Target, the antirestriction protein ArdA from Campylobacterales (possibly one domain of it): MLKVFITDLSAYNKGHLHGEWISLPCDDLEEIVSKILTSGENLCALNYGYEKHEEYFITDWEWEEISLWDISEYENIFELNSTIEKLESLSVIELKAIKFLIEQSIVSNIDEALDKYEDVVIYENTSLKEYSYTLIEELYDLKSIPSIISNNIDYESIAIDLSYEGIYYEMDDDLIEYIN

Starting minibinder, 71 residues: SKELDEQAQALKKQIKKVRFERALLRKAVSQGGDEGENAQIRALIAEAEAEIEELIAQLHAVLQQRRELAQ

This is the structural model for those sequences.
């Protein structure tokens, strides 16, 4: 879901970008971080003498499918790993709902987003005008209406009316409906 | 459960419908008219708002019940 580059801080301060890309969620994260630091100690010992390395930070990241938020250099990677574990079971659609809640500042943390994402409806690759057509078809039986009427529905005007409701948003190529 | 999922989808559809009808009523008031007609339309808007609030409360209860069963 998320790749992070964990960098040995002591090695970095000595001019070495020493670290490893780690895929989250990760079961043995503590062991891997310990190995990164130990190898950084050995790398630096050749020129600087042996010194225990205890600190690390995030110097790069890459979201694999959907970018949810920006990662802080000093974020607690064990808490981040736990958060990513909670998100792993969600579909791309559900992750887009999480992204929306975060971007709009509707939630203060991921646990709030996990409680609220079901209030977010995602219409992929859909404009508000396209949605107005789908909405009318969903709500009404257009086949029961004379075709001279149903073929002349002003969906542009409906989309404008919907835009005044303040519950529709655009995010990337998608239309978002927030139910709250 | 499948029953709770169906209830949530039905509630979401009802909310969409009442919100759309409210949008049409708001448009009708914004276009002007006599005071008696606009007062009647505003009363219908208030009824729609109350119904939307009730439907959202029902939806949240269904979603909460589904989350509790998943634990």
């Amino acid at each position: 879901m998320l790749k992070v580059f964990i960098t040995d801080l002591s090695a970095y301060n000595k001019g070495h970008l020493h670290g490893e890309w780690i895929s989250l969620p990760c079961d043995d994260l503590e062991e891997i971080v310990s190995k990164i630091l130990t190898s950084g100690e050995n790398l630096c010992a050749l020129n600087y003498g042996y010194e225990k390395h205890e600190e690390y930070f995030i110097t790069d990241w890459e979201w694999e499918e959907i970018s949810l938020w920006d990662i802080s250099e000093y974020e607690n990677i064990f808490e981040l790993n736990s958060t990513i574990e909670k998100l792993e079971s969600l579909s791309v659609i559900e992750l887009k709902a999480i992204k929306f809640l975060i971007e709009q500042s509707i939630v203060s943390n991921i646990d709030e987003a996990l409680d609220k994402y079901e209030d977010v409806v995602i219409y992929e690759n859909t404009s508000l005008k396209e949605y107005s057509y789908t909405l009318i078809e969903e709500l009404y039986d257009l086949k029961s209406i004379p075709s001279i009427i149903s073929n002349n529905i002003d969906y542009e005007s409906i989309a404008i009316d919907l835009s005044y409701e303040g519950i529709y948003y655009e995010m990337d190529d998608d239309l978002i409906e927030y139910i709250n | 459960s499948k029953e709770l999922d169906e209830q949530a989808q039905a509630l979401k559809k009802q909310i969409k419908k009442v919100r759309f009808e409210r949008a049409l009523l708001r448009k009708a008031v914004s276009q002007g008219g006599d005071e008696g007609e606009n007062a009647q339309i505003r009363a219908l808007i208030a009824e729609a708002e109350a119904e939307i609030e009730e439907l959202i409360a029902q939806l949240h209860a269904v979603l909460q019940q589904r989350r509790e069963l998943a634990q």

The site combines hydrophobic surface with many acidic side chains. Binder helix 1 covers the target's Leu135, Ile136, Leu139, Tyr140 and Ile158 and pairs basic residues with its Glu138, Asp161 and Glu165. Helix 2 reaches target Glu118 and Asp119, and both helices touch target Ile179. All structures here are modeled, and every binding outcome is a prediction from those models, not a measurement.

Each mutant changes the binder and is compared with the baseline, the best design so far, beginning with the starting sequence.

With p.His60Arg on helix 2, predicted affinity decreases sharply. His60 hydrogen-bonds to target Asp119, while the mutant cannot be placed reliably on the target. Arginine might seem a natural partner for aspartate, but this spot may depend on histidine's compact, polar ring.

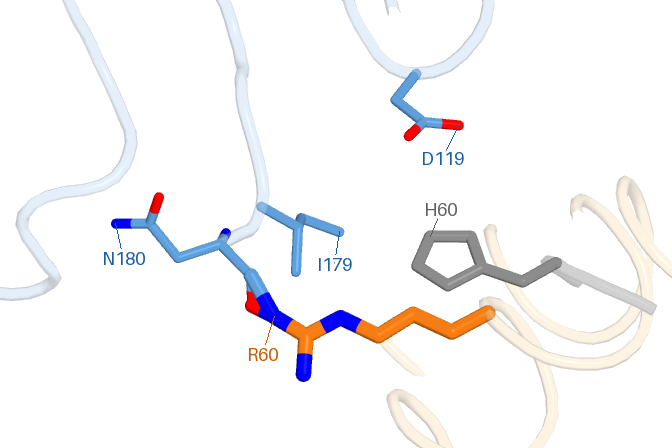
The p.His60Arg site, with the old side chain in gray, the new one in orange, and target Asp119, Ile179 and Asn180 in blue. These views use one predicted model apiece and draw its polar contacts as dashes; the text counts only contacts that most of the models share.

On helix 1, p.Arg19Trp leaves predicted affinity about the same. Arg19 lies against target Ile167 and Ile179 and hydrogen-bonds to the latter's backbone. Tryptophan keeps Ile167 and trades Ile179 for Glu165. Binder Phe20 loses some packing while Lys16 gains a salt bridge to target Glu177, so the changes may cancel.

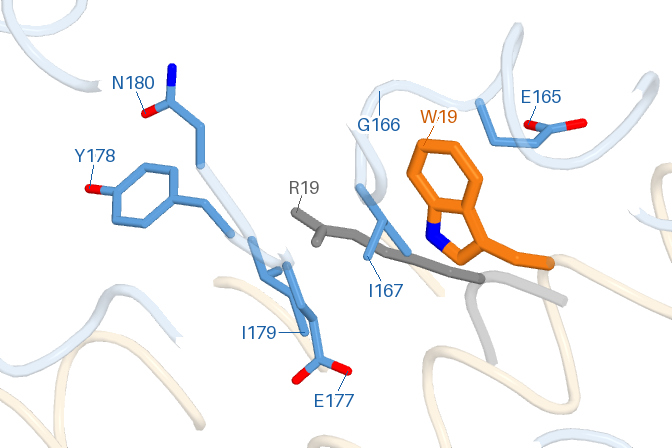
Binder p.Arg19Trp beside target Glu165, Ile167, Glu177 and Ile179.

The predicted effect of p.Ala23Lys is negative. This helix 1 alanine sits against target Glu165, and the lysine mutant yields no dependable bound model. Despite the attractive charge, there is probably little room for a long side chain.

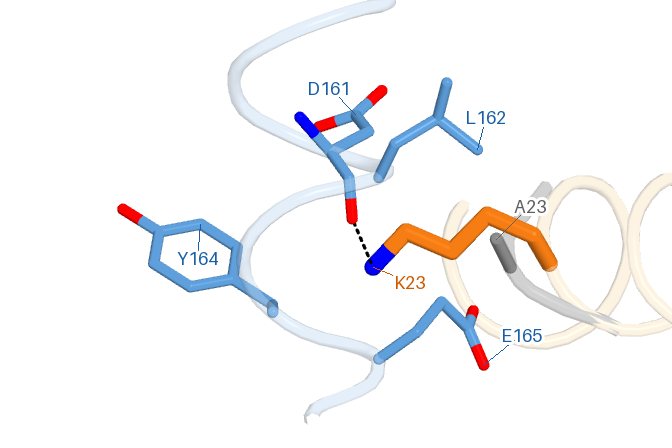
The p.Ala23Lys site with target Asp161, Leu162, Tyr164 and Glu165.

Earlier in helix 1, p.Lys12Val is predicted to be neutral. Lysine rests on target Ile179, whereas valine only grazes it, and binder Leu59 loses its contact there too. Neither contact appears essential.

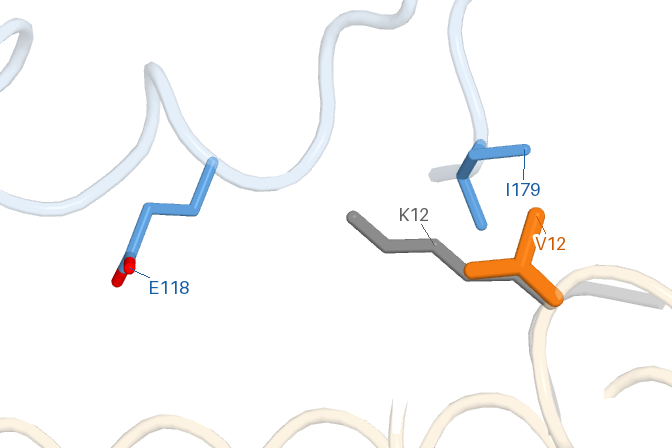
Binder p.Lys12Val near target Glu118 and Ile179.

Combining p.Lys13Tyr and p.His60Leu has a strongly negative predicted effect. In the baseline, helix 1's Lys13 touches target Glu138 and His60 bonds to target Asp119; the mutant's placement is uncertain. Leucine cannot make that hydrogen bond, and the earlier arginine result makes position 60 the likelier cause, but neither mutation is tested alone.

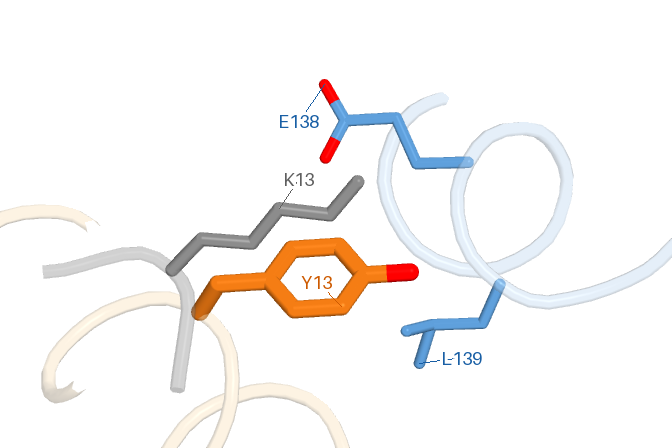
The p.Lys13Tyr mutation with target Glu138 and Leu139.

Predicted affinity holds steady with p.Arg66Lys on helix 2. Lysine preserves the salt bridge to target Glu118, while binder Arg67 moves from that glutamate to the backbone of target Asp115. Either positive side chain seems to serve at position 66.

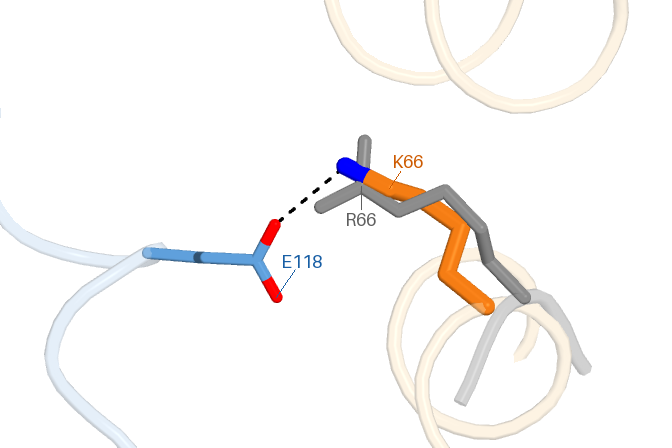
Binder p.Arg66Lys and target Glu118.

Together, p.Phe20Ala and p.Arg22Leu decrease predicted affinity. They strip helix 1 of both the ring covering the target's hydrophobic patch and a salt bridge to target Glu165. Either loss could matter, and there is no trustworthy model of the new contacts.

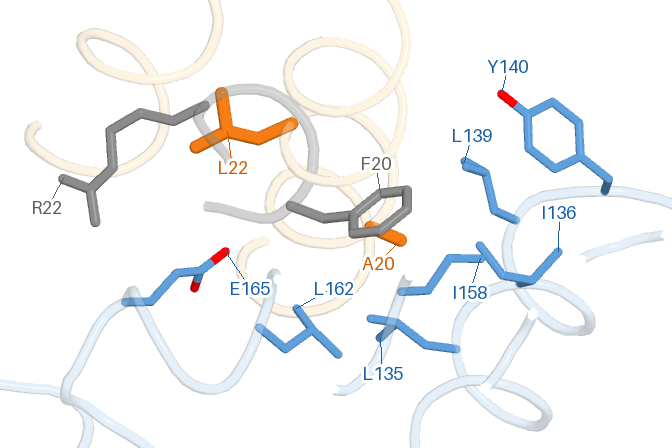
Binder p.Phe20Ala and p.Arg22Leu with target residues including Leu139, Tyr140, Ile158 and Glu165.

The mutation p.Arg19Asn makes little difference to predicted affinity. Like tryptophan, asparagine contacts target Glu165 and Ile167 and gives up the backbone bond to Ile179. Binder Ile15 picks up target Ile179, and Lys16 exchanges its bond to target Tyr123 for a bridge to Glu177, so neighbors may compensate.

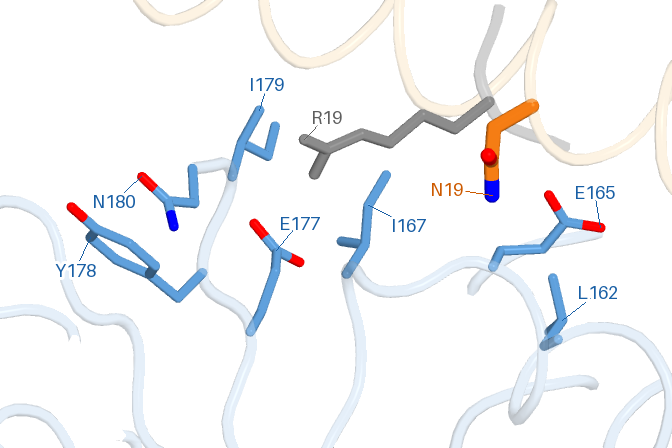
The p.Arg19Asn site among target Glu165, Ile167, Glu177 and Ile179.

With p.Leu63Phe, predicted affinity increases, and this mutant becomes the baseline. Both side chains lean from helix 2 onto target Glu118. The broader aromatic face may cover the glutamate's aliphatic portion better, although no new partner explains the gain.

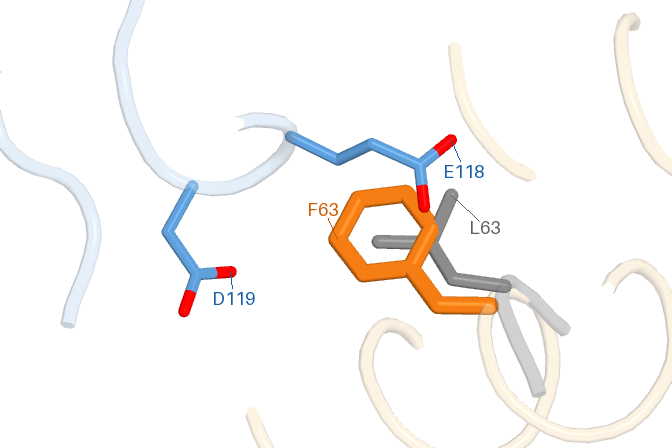
Binder p.Leu63Phe beside target Glu118 and Asp119.

On this Phe63 baseline, p.Lys13Val has essentially no predicted effect. Lysine's packing against target Glu138 gives way to glancing contact with Glu138 and Leu139, suggesting that position 13 contributes little.

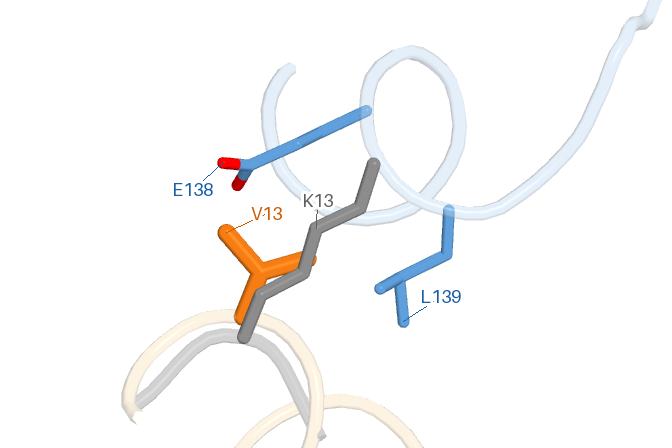
The p.Lys13Val site with target Glu138 and Leu139.

Predicted affinity decreases with p.Arg19Gln. Arginine's packing on target Ile167 and its bond to the Ile179 backbone are replaced by faint contacts with Glu165, Ile167 and Glu177. Tryptophan and asparagine lose that bond without penalty in the starting design, so weaker packing is a more plausible cause than the missing bond alone.

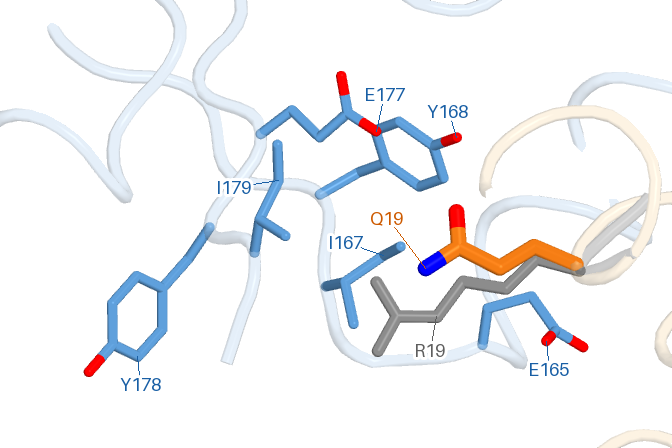
Binder p.Arg19Gln near target Glu165, Ile167, Glu177 and Ile179.

Repeated with Phe63 in place, p.Ala23Lys causes a large decrease in predicted affinity. Where alanine touches only target Glu165, lysine forms a salt bridge to it, bonds to the Asp161 backbone and presses against Asp161 and Leu162. Binder Lys27 loses its packing on target Asp161. Crowding, or the cost of removing water from a charged group, may outweigh the added contacts.

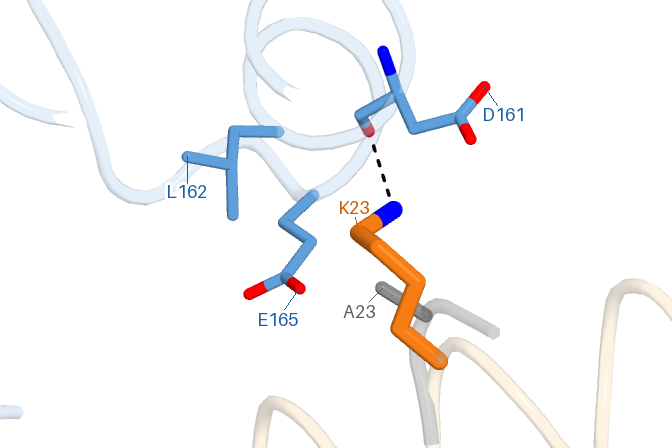
The p.Ala23Lys mutation with target Asp161, Leu162 and Glu165.

For p.Phe20Val, the predicted effect is negative. Phenylalanine spans target Leu135, Ile136, Leu139, Tyr140 and Ile158, but valine reaches just Leu139 and Leu162. Although hydrophobic, it is probably too short to cover the patch.

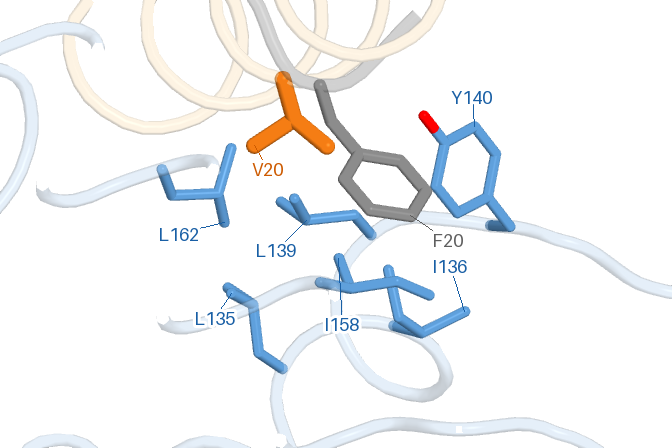
Binder p.Phe20Val facing target Leu135, Ile136, Leu139, Tyr140, Ile158 and Leu162.

The conservative p.Lys13Arg leaves predicted affinity roughly level. Arginine loses lysine's packing on target Glu138 and only brushes it and Leu139. As with valine, this points to a peripheral position.

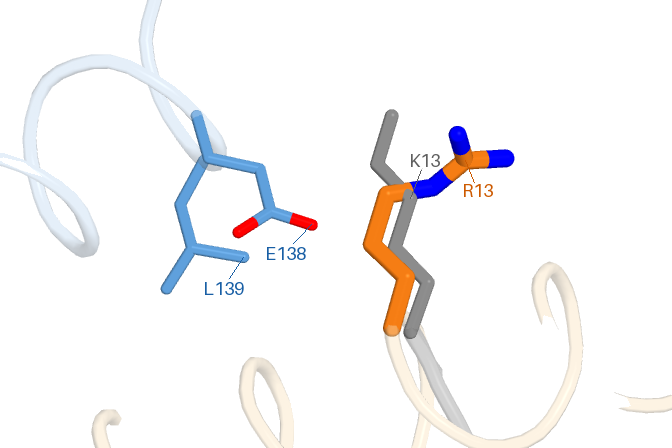
Binder p.Lys13Arg next to target Glu138 and Leu139.

No appreciable change in predicted affinity follows p.Phe20Met. Methionine keeps target Leu135 and adds Leu162, while losing the ring's other partners. Its longer, flexible side chain may fill the space better than valine, though the contacts alone do not explain why it matches phenylalanine.

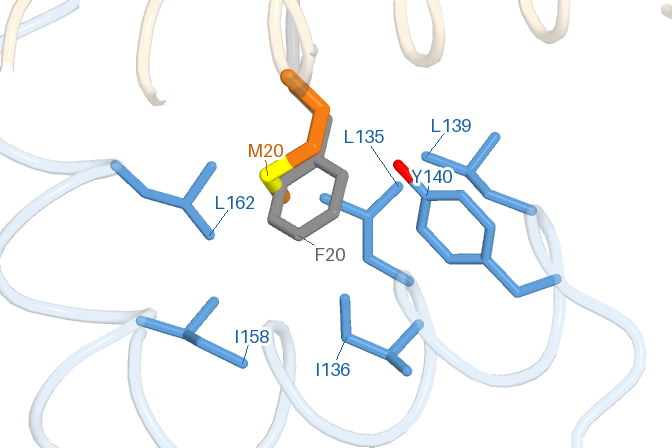
The p.Phe20Met site with target residues including Leu135, Leu139 and Leu162.

On helix 1, p.Lys16Arg has a positive predicted effect and joins Phe63 in the baseline. Arginine retains lysine's hydrogen bond to target Tyr123, packing on Leu135 and salt bridge to Glu138, and adds packing and a salt bridge with Glu177. Its broad guanidinium group probably helps it engage both carboxylates while holding the tyrosine. Binder Arg19 and Ile56 also gain contacts with target Asn180.

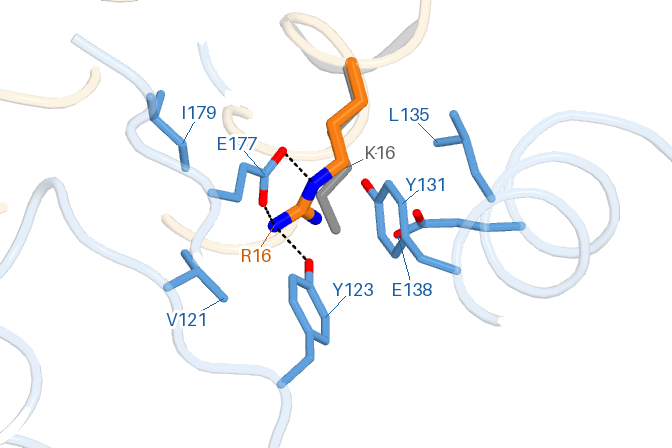
Binder p.Lys16Arg among target Tyr123, Leu135, Glu138 and Glu177.

The prediction for p.Phe20Tyr is neutral, so phenylalanine stays. Both rings contact target Ile136, Leu139, Tyr140 and Ile158, and tyrosine adds Leu162. The hydroxyl appears tolerated but finds no hydrogen-bond partner on the target.

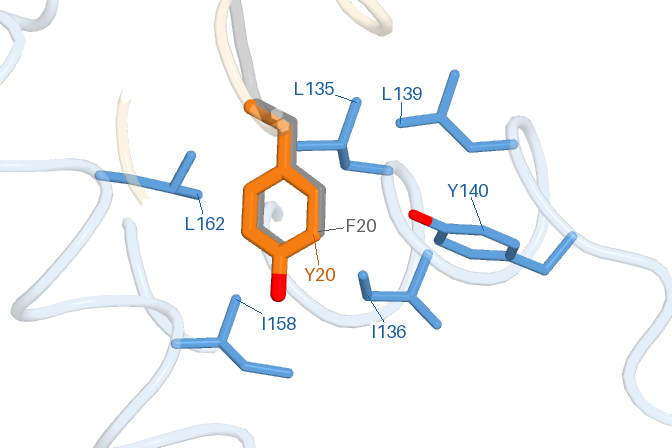
The p.Phe20Tyr site with target Ile136, Leu139, Tyr140, Ile158 and Leu162.

Pairing p.Arg19Gln with p.Ile41Asn increases predicted affinity, and both are kept. Gln19 retains packing on target Ile167 but loses arginine's backbone bonds to Ile179 and Asn180, while binder Arg26 gains packing on target Glu165. Position 41, on helix 2, makes no lasting target contact with either side chain. These contacts do not readily explain the gain. Glutamine alone is unfavorable on the earlier baseline, so the difference could come from Asn41, the Arg16 background or their combination.

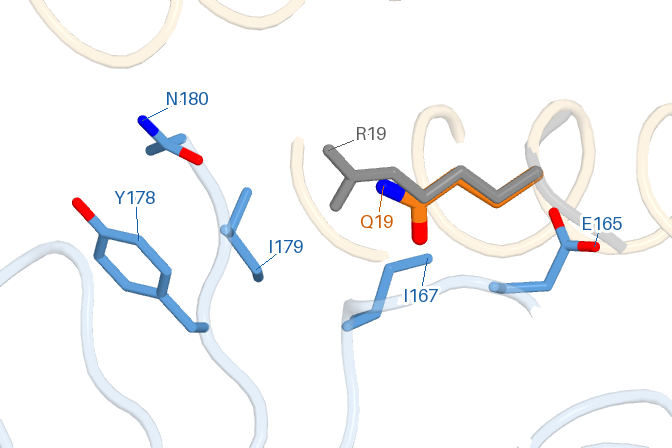
The p.Arg19Gln mutation with target Glu165, Ile167, Ile179 and Asn180.

That mutant is the best overall, carrying p.Lys16Arg, p.Arg19Gln, p.Ile41Asn and p.Leu63Phe. Its interface is modeled with confidence, and its predicted affinity is far above that of the start.

Final sequence: SKELDEQAQALKKQIRKVQFERALLRKAVSQGGDEGENAQNRALIAEAEAEIEELIAQLHAVFQQRRELAQ

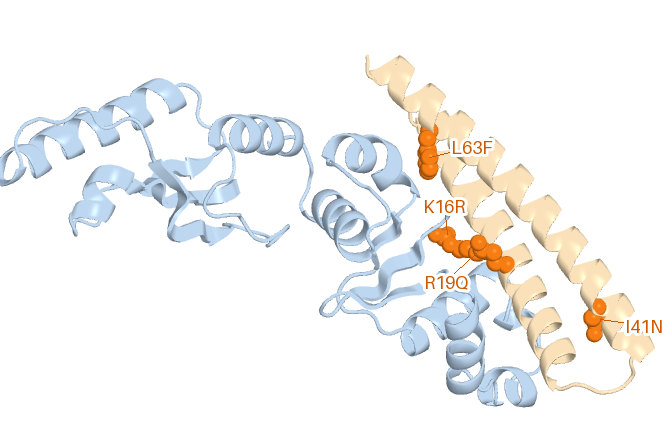
The final complex, with the target in pale blue, the binder in pale orange and side chains that differ from the start as orange spheres.

For this ArdA surface, the predictions favor a large hydrophobic side chain at binder position 20, where phenylalanine, tyrosine and methionine all serve, flanked by basic residues. Arginine is preferred at 16, between target Glu138 and Glu177. In the model, binder Arg22 and Arg26 pair with target Glu165, and Lys27 with target Asp161, though their individual contributions are untested. On helix 2, the predictions favor histidine at 60 against target Asp119, and phenylalanine at 63 against target Glu118, with either arginine or lysine at 66.

Binder positions 12 and 13 tolerate the single mutations tried, while the choice at 19 appears to depend on context. The changes to avoid are shrinking Phe20, replacing His60 with arginine or probably leucine, and putting lysine at 23, where small alanine is favored despite the surrounding acids.